# Shaping a minibinder for an archaeal MoaD/ThiS family protein

Target sequence: MPRHRYMLIRILNNGVRTELEFDGPCSIESIIQKMGILPSTVLAIHNDSVVPYNAIVNEDIELELIIVSSGG

Starting binder sequence: MEEILEILEEFLSPEQMEKVRRRFEGPSPEFERIMELYAKQKNTSPEAVRQVMTIFFKVVFPGDSPEAAEELAERFMEIRRRRRAAAAQ

This is the structural model for those sequences.
Amino acid sequence: MPRHRYMLIRILNNGVRTELEFDGPCSIESIIQKMGILPSTVLAIHNDSVVPYNAIVNEDIELELIIVSSGG
Amino acid sequence: MEEILEILEEFLSPEQMEKVRRRFEGPSPEFERIMELYAKQKNTSPEAVRQVMTIFFKVVFPGDSPEAAEELAERFMEIRRRRRAAAAQ
């Protein structure tokens, strides 16, 4: 194979969709950090289940993020 | 839900517990989602539960530092592990 395919990570947050590309396996934590978000401030959800931030993603995935905002 | 409140009562002050109860009495959509996720994860992944509880404490105690929320989540997990180990014996 002449080139490794990028992984496409689709992020849904409060109705906003974002796409990220990674050139190999990455942790959920890395994905969140690439968005400029502290991992301790979000939950990453896949198929209605929380995915631990130390979990490794090795294929295209769609994630929902719940981000805690201050001021309630 | 009873498990969460029982564990919290072991280490939170009465003032902290009042804030927790208010969130359950008037839950925001985010708080409801967090509780749904807790229910789904409670028997599958301790790390997922810790993450849910870290966010829980950030919602309930929004003035606290991120480190404080993580410390509370760790304490919650310690007590939860003890109670579940006792129940399994």
């Amino acid at each position: 194979m002449p080139r490794h395919r990028y992984m496409l990570i689709r992020i849904l947050n409060n109705g906003v969709r974002t796409e990220l590309e990674f050139d190999g396996p990455c942790s959920i934590e890395s994905i969140i950090q690439k968005m400029g978000i502290l991992p301790s401030t979000v939950l990453a959800i896949h198929n209605d289940s929380v995915v631990p931030y130390n979990a490794i993603v090795n294929e295209d995935i769609e994630l929902e993020l719940i981000i805690v905002s201050s001021g309630g | 839900m009873e498990e969460i409140l029982e564990i919290l009562e072991e280490f939170l002050s009465p003032e902290q517990m009042e804030k927790v109860r208010r969130r359950f009495e008037g839950p925001s959509p985010e708080f409801e989602r967090i509780m749904e996720l807790y229910a789904k994860q409670k028997n599958t992944s301790p790390e997922a539960v810790r993450q849910v509880m870290t966010i829980f404490f950030k919602v309930v105690f929004p003035g606290d530092s991120p480190e404080a929320a993580e410390e509370l989540a760790e304490r919650f997990m310690e007590i939860r592990r003890r109670r579940r180990a006792a129940a399994a014996q």

The target is a MoaD/ThiS family protein from Archaea, and the binder is a helical miniprotein of 89 residues. The target site includes hydrophobic strand residues (Val42, Leu43, Ile45, Ile66, Ile67) and the acidic Glu64. Its loops contribute Leu38, Ser40, Thr41, the stretch from Asn47 to Tyr53, and the tail from Val68 to Gly72.

All structures and binding changes here are computed predictions, with no measurement to confirm them. Each step mutates the template, the best binder so far.

## Step 1: A39E

Binder Ala39, in helix 3, becomes a charged glutamate. The starting design cannot be placed reliably on the target, so the alanine's contacts are unknown. Predicted binding is essentially unchanged. The variant's placement is also uncertain, and the template stays.

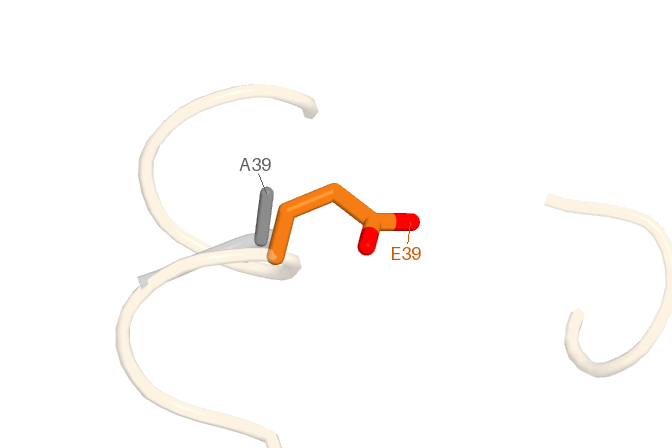
A39E, with no target residue close enough to draw; close-ups show the old side chain in gray, the new one in orange and target residues in blue. Here and below, any dashes link polar atoms that lie close in one sampled model; a bond that most other predictions lack is treated as absent in the text.

## Step 2: I55V

Binder Ile55, in helix 4 and without known partners, is shortened by one carbon. The variant scores about level with the template and is not kept. With no dependable pose, it says little about this position.

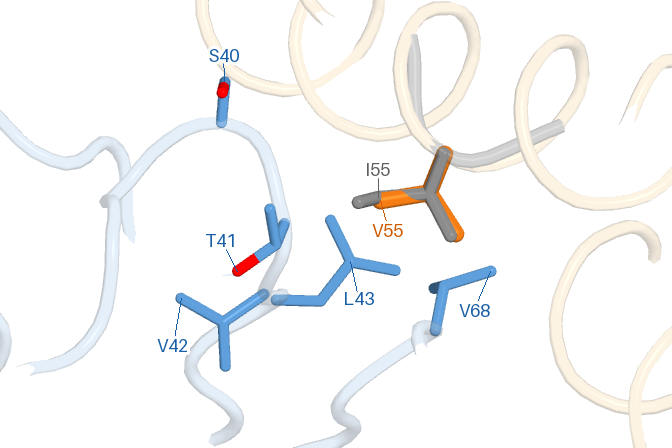
I55V beside target Ser40, Thr41, Val42, Leu43 and Val68.

## Step 3: Q51I, P66S, E70Q

Binder Gln51 in helix 4 turns hydrophobic, while helix 5 loses a proline and a negative charge. None has assignable contacts. The combination is computed to be unfavorable and is dropped. The pose remains unsettled, so contacts cannot explain the loss.

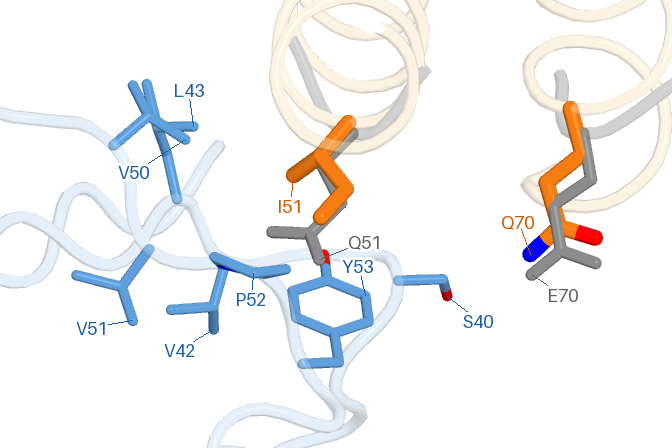
Q51I and E70Q with target residues including Ser40, Pro52 and Tyr53.

## Step 4: Q41K, Q51Y, V52P

Helix 3 takes a lysine, and helix 4 a tyrosine and a proline, all at positions whose partners are unknown. Predicted binding is reduced, and the template stands. Again no reliable pose emerges. Proline lacks a backbone NH and may disrupt helix 4, though its effect is not isolated.

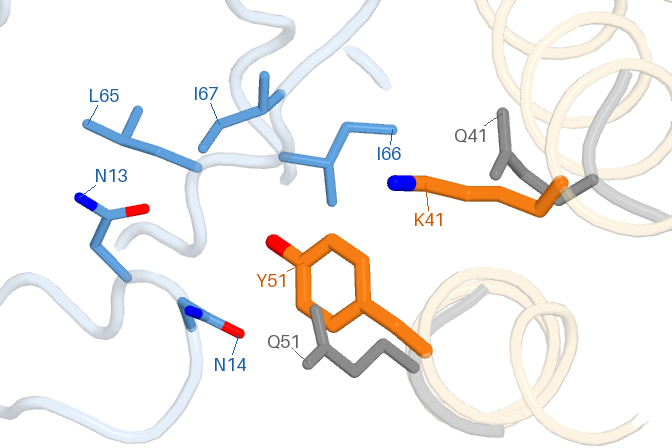
Q51Y and Q41K, with the old binder laid onto the new pose, near target Asn13, Asn14 and Leu65 to Ile67.

## Step 5: K58I, F61N

Binder Lys58 in helix 4 becomes hydrophobic, and Phe61 in the following loop becomes polar. Neither has defined contacts beforehand. The pair scores above the starting design and becomes the template.

A credible pose now appears, with Ile58 against target Thr41 and Val68, while Asn61 has no lasting partner. Isoleucine plausibly suits these methyl-bearing residues because it covers them without burying a charge, but removing the phenylalanine may also matter.

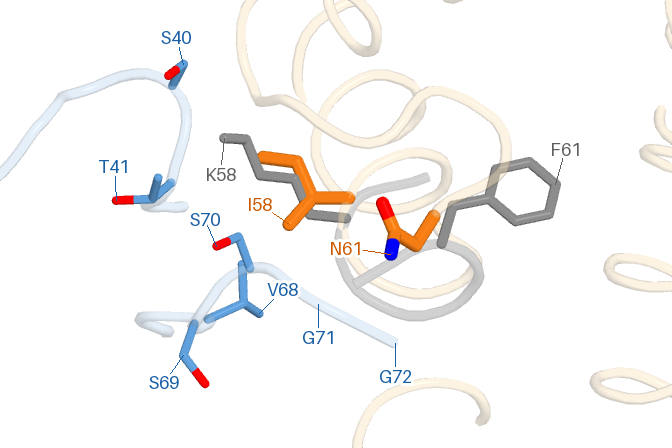
K58I and F61N with target Ser40, Thr41 and Val68 to Gly72.

## Step 6: V52I

Binder Val52, in helix 4, rests on target Leu43. Lengthening it by one carbon improves predicted binding, and the mutation is carried forward.

Ile52 keeps that contact and also reaches target Val50, whose backbone gains a hydrogen bond from binder Gln41. The extra carbon probably fills a hydrophobic gap, and may help seat helix 3 against the target loop.

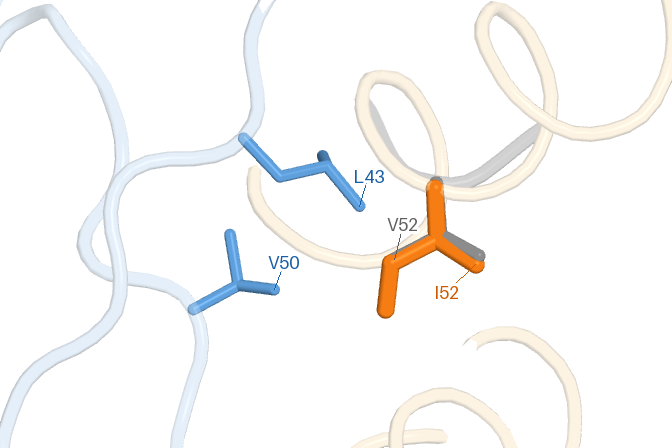
V52I next to target Leu43 and Val50.

## Step 7: L37D, E47I

Binder Leu37 in helix 3 lies against target Ile45 and Val50, and Glu47 in helix 4 meets target Pro52. The double mutant scores far below the template and is discarded.

It no longer has a trustworthy pose. A likely cause is Asp37, since a carboxylate pays heavily for leaving water to face hydrocarbon, although E47I could contribute.

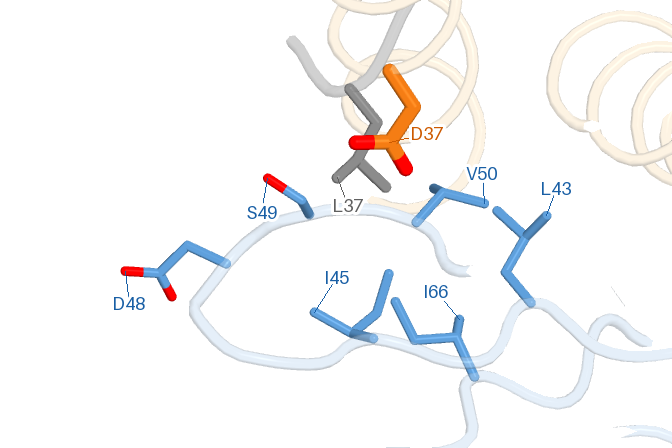
L37D among target residues including Leu43, Ile45, Val50 and Ile66.

## Step 8: I52F, T54H

Two rings enter helix 4, where binder Ile52 contacts target Leu43 and Val50, and Thr54 grazes target Ser40. Predicted binding is sharply reduced, so neither is kept.

The binder's placement becomes uncertain. A space that welcomes isoleucine over valine may still be too tight for a rigid phenyl ring, but the histidine could equally crowd the interface.

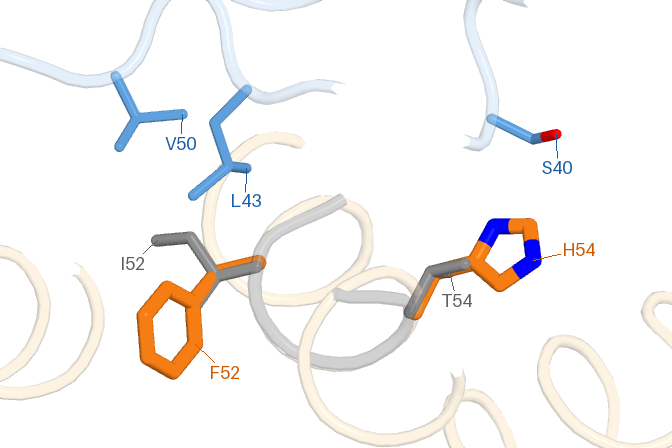
I52F and T54H with target Ser40, Leu43 and Val50.

## Step 9: G26N, I55V, G63E

Binder Gly26 and Gly63 are loop residues without persistent target contacts, while Ile55 touches target Thr41, Val42, Leu43 and Val68. Together the mutations are computed to be favorable, and all join the template.

Val55 retains only target Leu43 and Val68, Glu63 brushes target Gly72, and Asn26 finds no partner. Elsewhere, binder Pro62 gains a backbone-to-backbone hydrogen bond with target Gly71, and binder Pro66 meets target Leu38. The region around the binder loop may settle more snugly. I55V alone is neutral in step 2, but on a different template, so its share here is unknown.

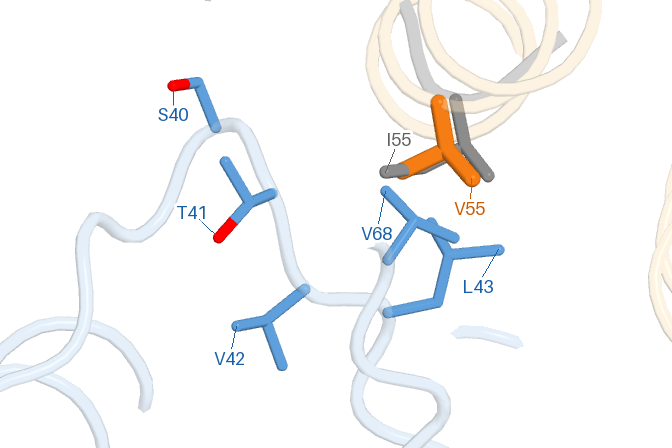
I55V with target Ser40 to Leu43 and Val68.

## Step 10: R33M

Binder Arg33, in helix 3, forms a salt bridge with target Glu64 and leans on target Ile66. Methionine here is computed to be strongly unfavorable, and arginine stays.

Met33 preserves the Ile66 contact but cannot pair with a carboxylate. Binder Arg50 gains packing and a hydrogen bond with target Tyr53, which does not make up the loss. Because the mutation comes alone, it points to the charge pair as the important part of this arginine's role.

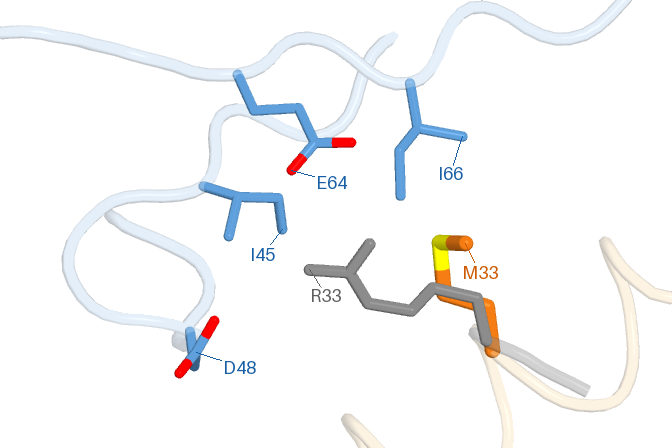
R33M near target Ile45, Asp48, Glu64 and Ile66.

## Step 11: Q41F, V55M, I58N

Binder Gln41 lies along target Ser49 and Val50 and hydrogen bonds to the latter's backbone. Val55 contacts target Leu43 and Val68, and Ile58 covers target Thr41, Val68 and Ser70. This variant scores far below the template and is set aside.

Phe41 adds target Asp48 but loses the hydrogen bond, Met55 keeps the same partners, and Asn58 trades its packing for a hydrogen bond to the backbone of target Ser40. Binder Leu37 shifts from target Val50 to Leu43 and Ile66, while binder Lys40 loses its bond to the target Asp48 backbone. Lost polar anchoring and lost hydrophobic cover may both be responsible.

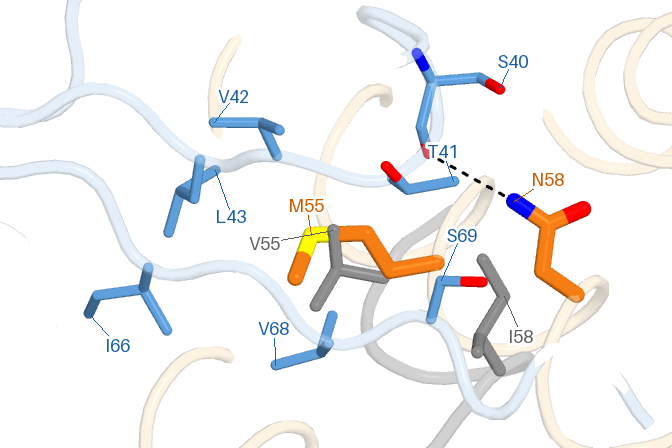
V55M and I58N with target residues including Ser40, Thr41, Leu43 and Val68.

## Step 12: Q41T, Q51V

Both binder glutamines hydrogen bond to target backbone, Gln41 at Val50 and Gln51 at Tyr53. They also lie against target Ser49 and Val50, and Pro52 and Tyr53, respectively. Shortening both greatly reduces predicted binding, and the template is retained.

Thr41 keeps the hydrogen bond without the packing, whereas Val51 keeps only packing with Tyr53. Binder Lys40 and Pro62 also lose hydrogen bonds. Glutamine's length probably lets it do both jobs at once.

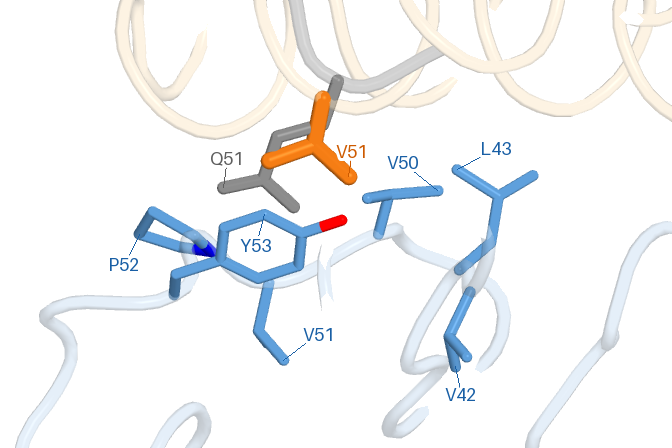
Q51V beside target Val42, Leu43 and Val50 to Tyr53.

## Step 13: I52P, S65I, E70Q

Binder Ile52 sits on target Leu43 and Val50, loop residue Ser65 skims target Ser70 and Gly72, and Glu70 touches and hydrogen bonds to target Ser40. The trio is computed to be highly unfavorable and is dropped.

No dependable pose remains. As in step 4, proline may distort helix 4, though here too it has companions that could share the blame.

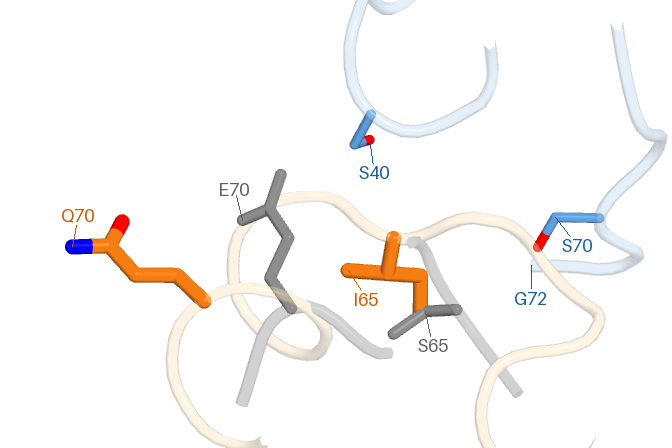
E70Q and S65I, with the variant laid onto the earlier design's pose, near target Ser40, Ser70 and Gly72.

## Step 14: R23K

Binder Arg23, in helix 2, makes no sustained contact with the target. Predicted binding stays about the same, as does the template. Lysine finds no partner either, so swapping one positive charge for another probably leaves the interface undisturbed.

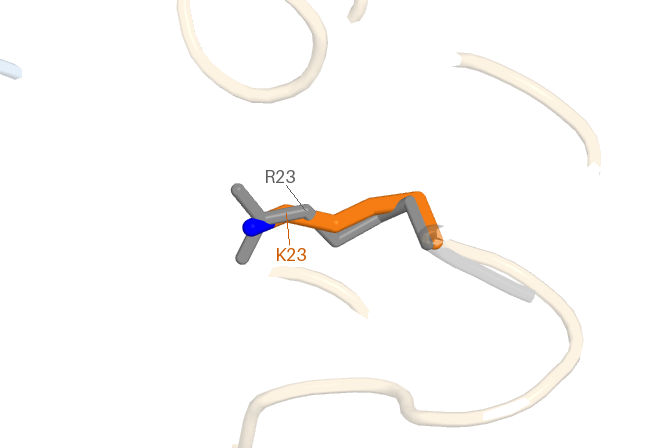
R23K, with no target residue near enough to show.

## Step 15: Q51L, T54Q, P62L

Binder Gln51 engages target Pro52 and Tyr53, Thr54 rests against target Ser40, and Pro62 shares a backbone hydrogen bond with target Gly71. The result scores far below the template and is not adopted.

Leu51 touches target Val50 and Tyr53, but its side chain cannot hydrogen bond, and Gln54 and Leu62 disengage. Binder Ile58 and Pro66 both lose target Thr41, and Pro66 also loses target Leu38. Helix 3 gains a salt bridge from Arg33 to target Asp48 and a bond from Lys40 to the target Asn47 backbone, apparently too little to offset the loosening elsewhere.

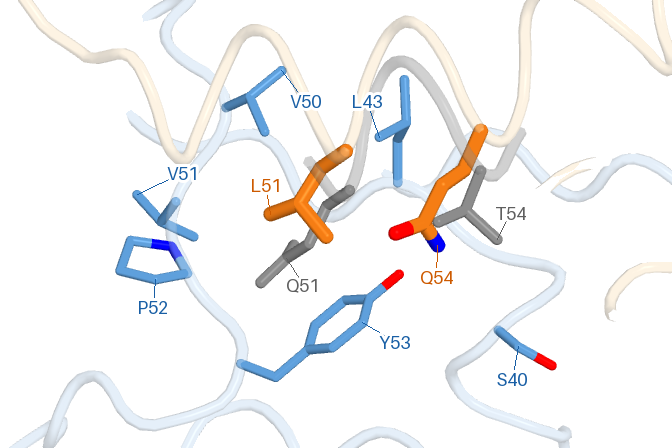
Q51L and T54Q with target Ser40, Leu43 and Val50 to Tyr53.

## Step 16: E2K, F11V, L72K

Binder Glu2 and Phe11 in helix 1, and Leu72 in helix 5, have no regular target partners. Predicted binding is improved, and all three mutations enter the template.

The new residues do not engage the target either, so contacts leave the gain unexplained. A more positive net charge or altered packing within the binder is possible.

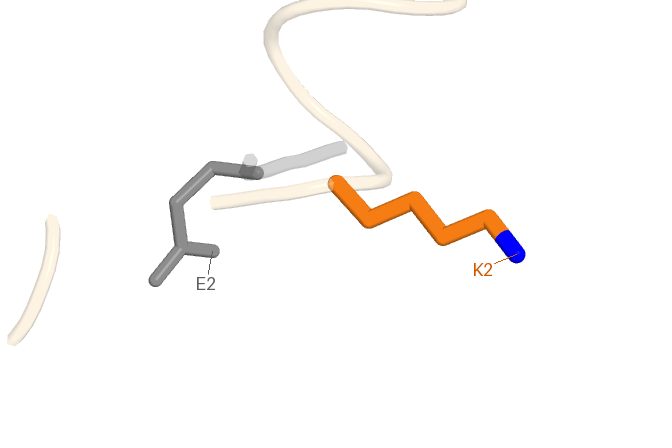
E2K, with no target residue within drawing range.

## Step 17: A48I, R50Y

In helix 4, binder Ala48 contacts target Val50, and binder Arg50 just reaches target Tyr53. The pair scores roughly even with the template and is not carried forward.

Ile48 extends to target Pro52, while Tyr50 has no stable partner. Binder Gln51 gains a bond to the target Val51 backbone and Val55 reaches target Val42, but Leu37 loses target Ser49. These changes may cancel, a reminder that added contacts need not improve the prediction.

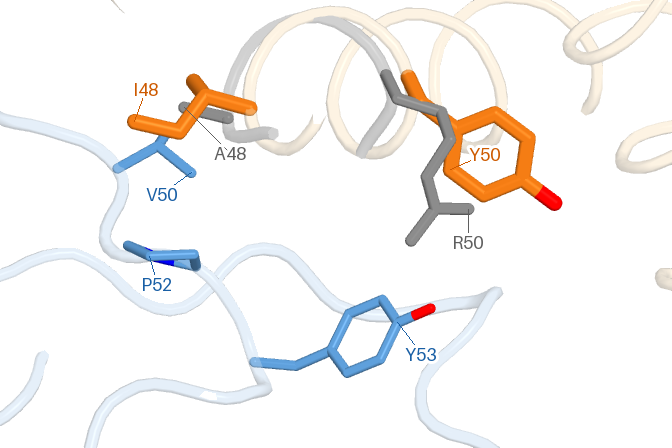
A48I and R50Y near target Val50, Pro52 and Tyr53.

## Step 18: V55I, I58M, S65E

Binder Val55 meets target Leu43 and Val68, Ile58 meets target Thr41, Val68 and Ser70, and Ser65 lightly touches the target's tail. The set is computed to be unfavorable, and the template holds.

Ile55 regains target Thr41 and Val42, but Met58 loses target Ser70 and Glu65 has no consistent contact. Binder Asp64 loses its backbone hydrogen bond to Ser70, and Thr54 leaves target Ser40. A looser hold on the tail may outweigh the added packing.

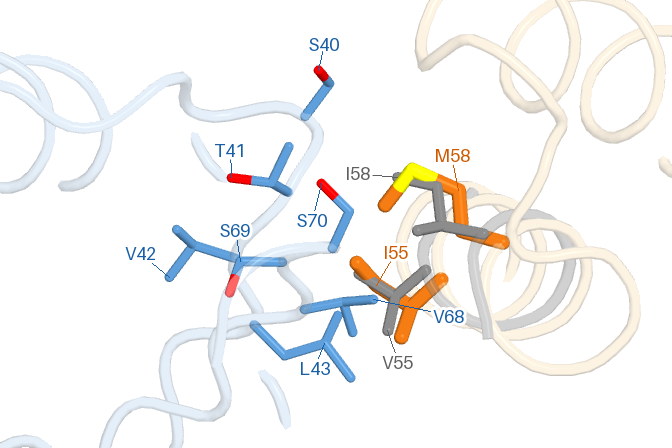
V55I and I58M with target Ser40 to Leu43 and Val68 to Ser70.

## The final design

The best design is the template from step 16: MKEILEILEEVLSPEQMEKVRRRFENPSPEFERIMELYAKQKNTSPEAVRQIMTVFFIVVNPEDSPEAAEEKAERFMEIRRRRRAAAAQ

It carries E2K, F11V, G26N, V52I, I55V, K58I, F61N, G63E and L72K. It scores far above the starting design, and its interface is predicted with confidence.

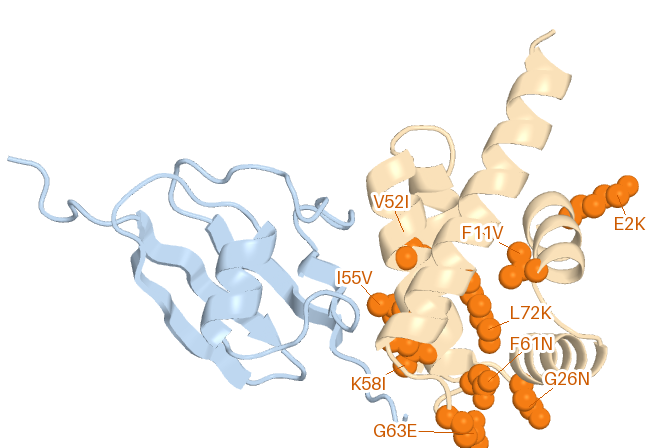
The final complex, with the target in pale blue, the binder in pale orange and side chains that differ from the start as orange spheres.

## What this target wants from a binder

The predictions favor a center of moderately sized aliphatic side chains. Binder Leu37 covers target Ile45 and Val50, Ile52 spans target Leu43 and Val50, Val55 meets target Leu43 and Val68, and Ile58 lies on target Thr41, Val68 and Ser70. Among these, only the gain from valine to isoleucine at position 52 is isolated by a single mutation.

Around that center, they favor polar side chains with reach. The clearest case is binder Arg33, paired with target Glu64. Binder Lys40, Gln41 and Gln51 hydrogen bond to the backbone of the target's Asn47 to Tyr53 loop, and binder Glu70 bonds to target Ser40. The backbones of binder Pro62 and Asp64 hold the target's tail, with binder Pro66 packed alongside.

The predictions disfavor replacing Arg33 with uncharged methionine. On the less direct evidence of combined mutations, they also argue against a charge at binder position 37, proline or an aromatic ring at 52, polar residues at 58, and replacing the glutamines at 41 and 51 or the proline at 62.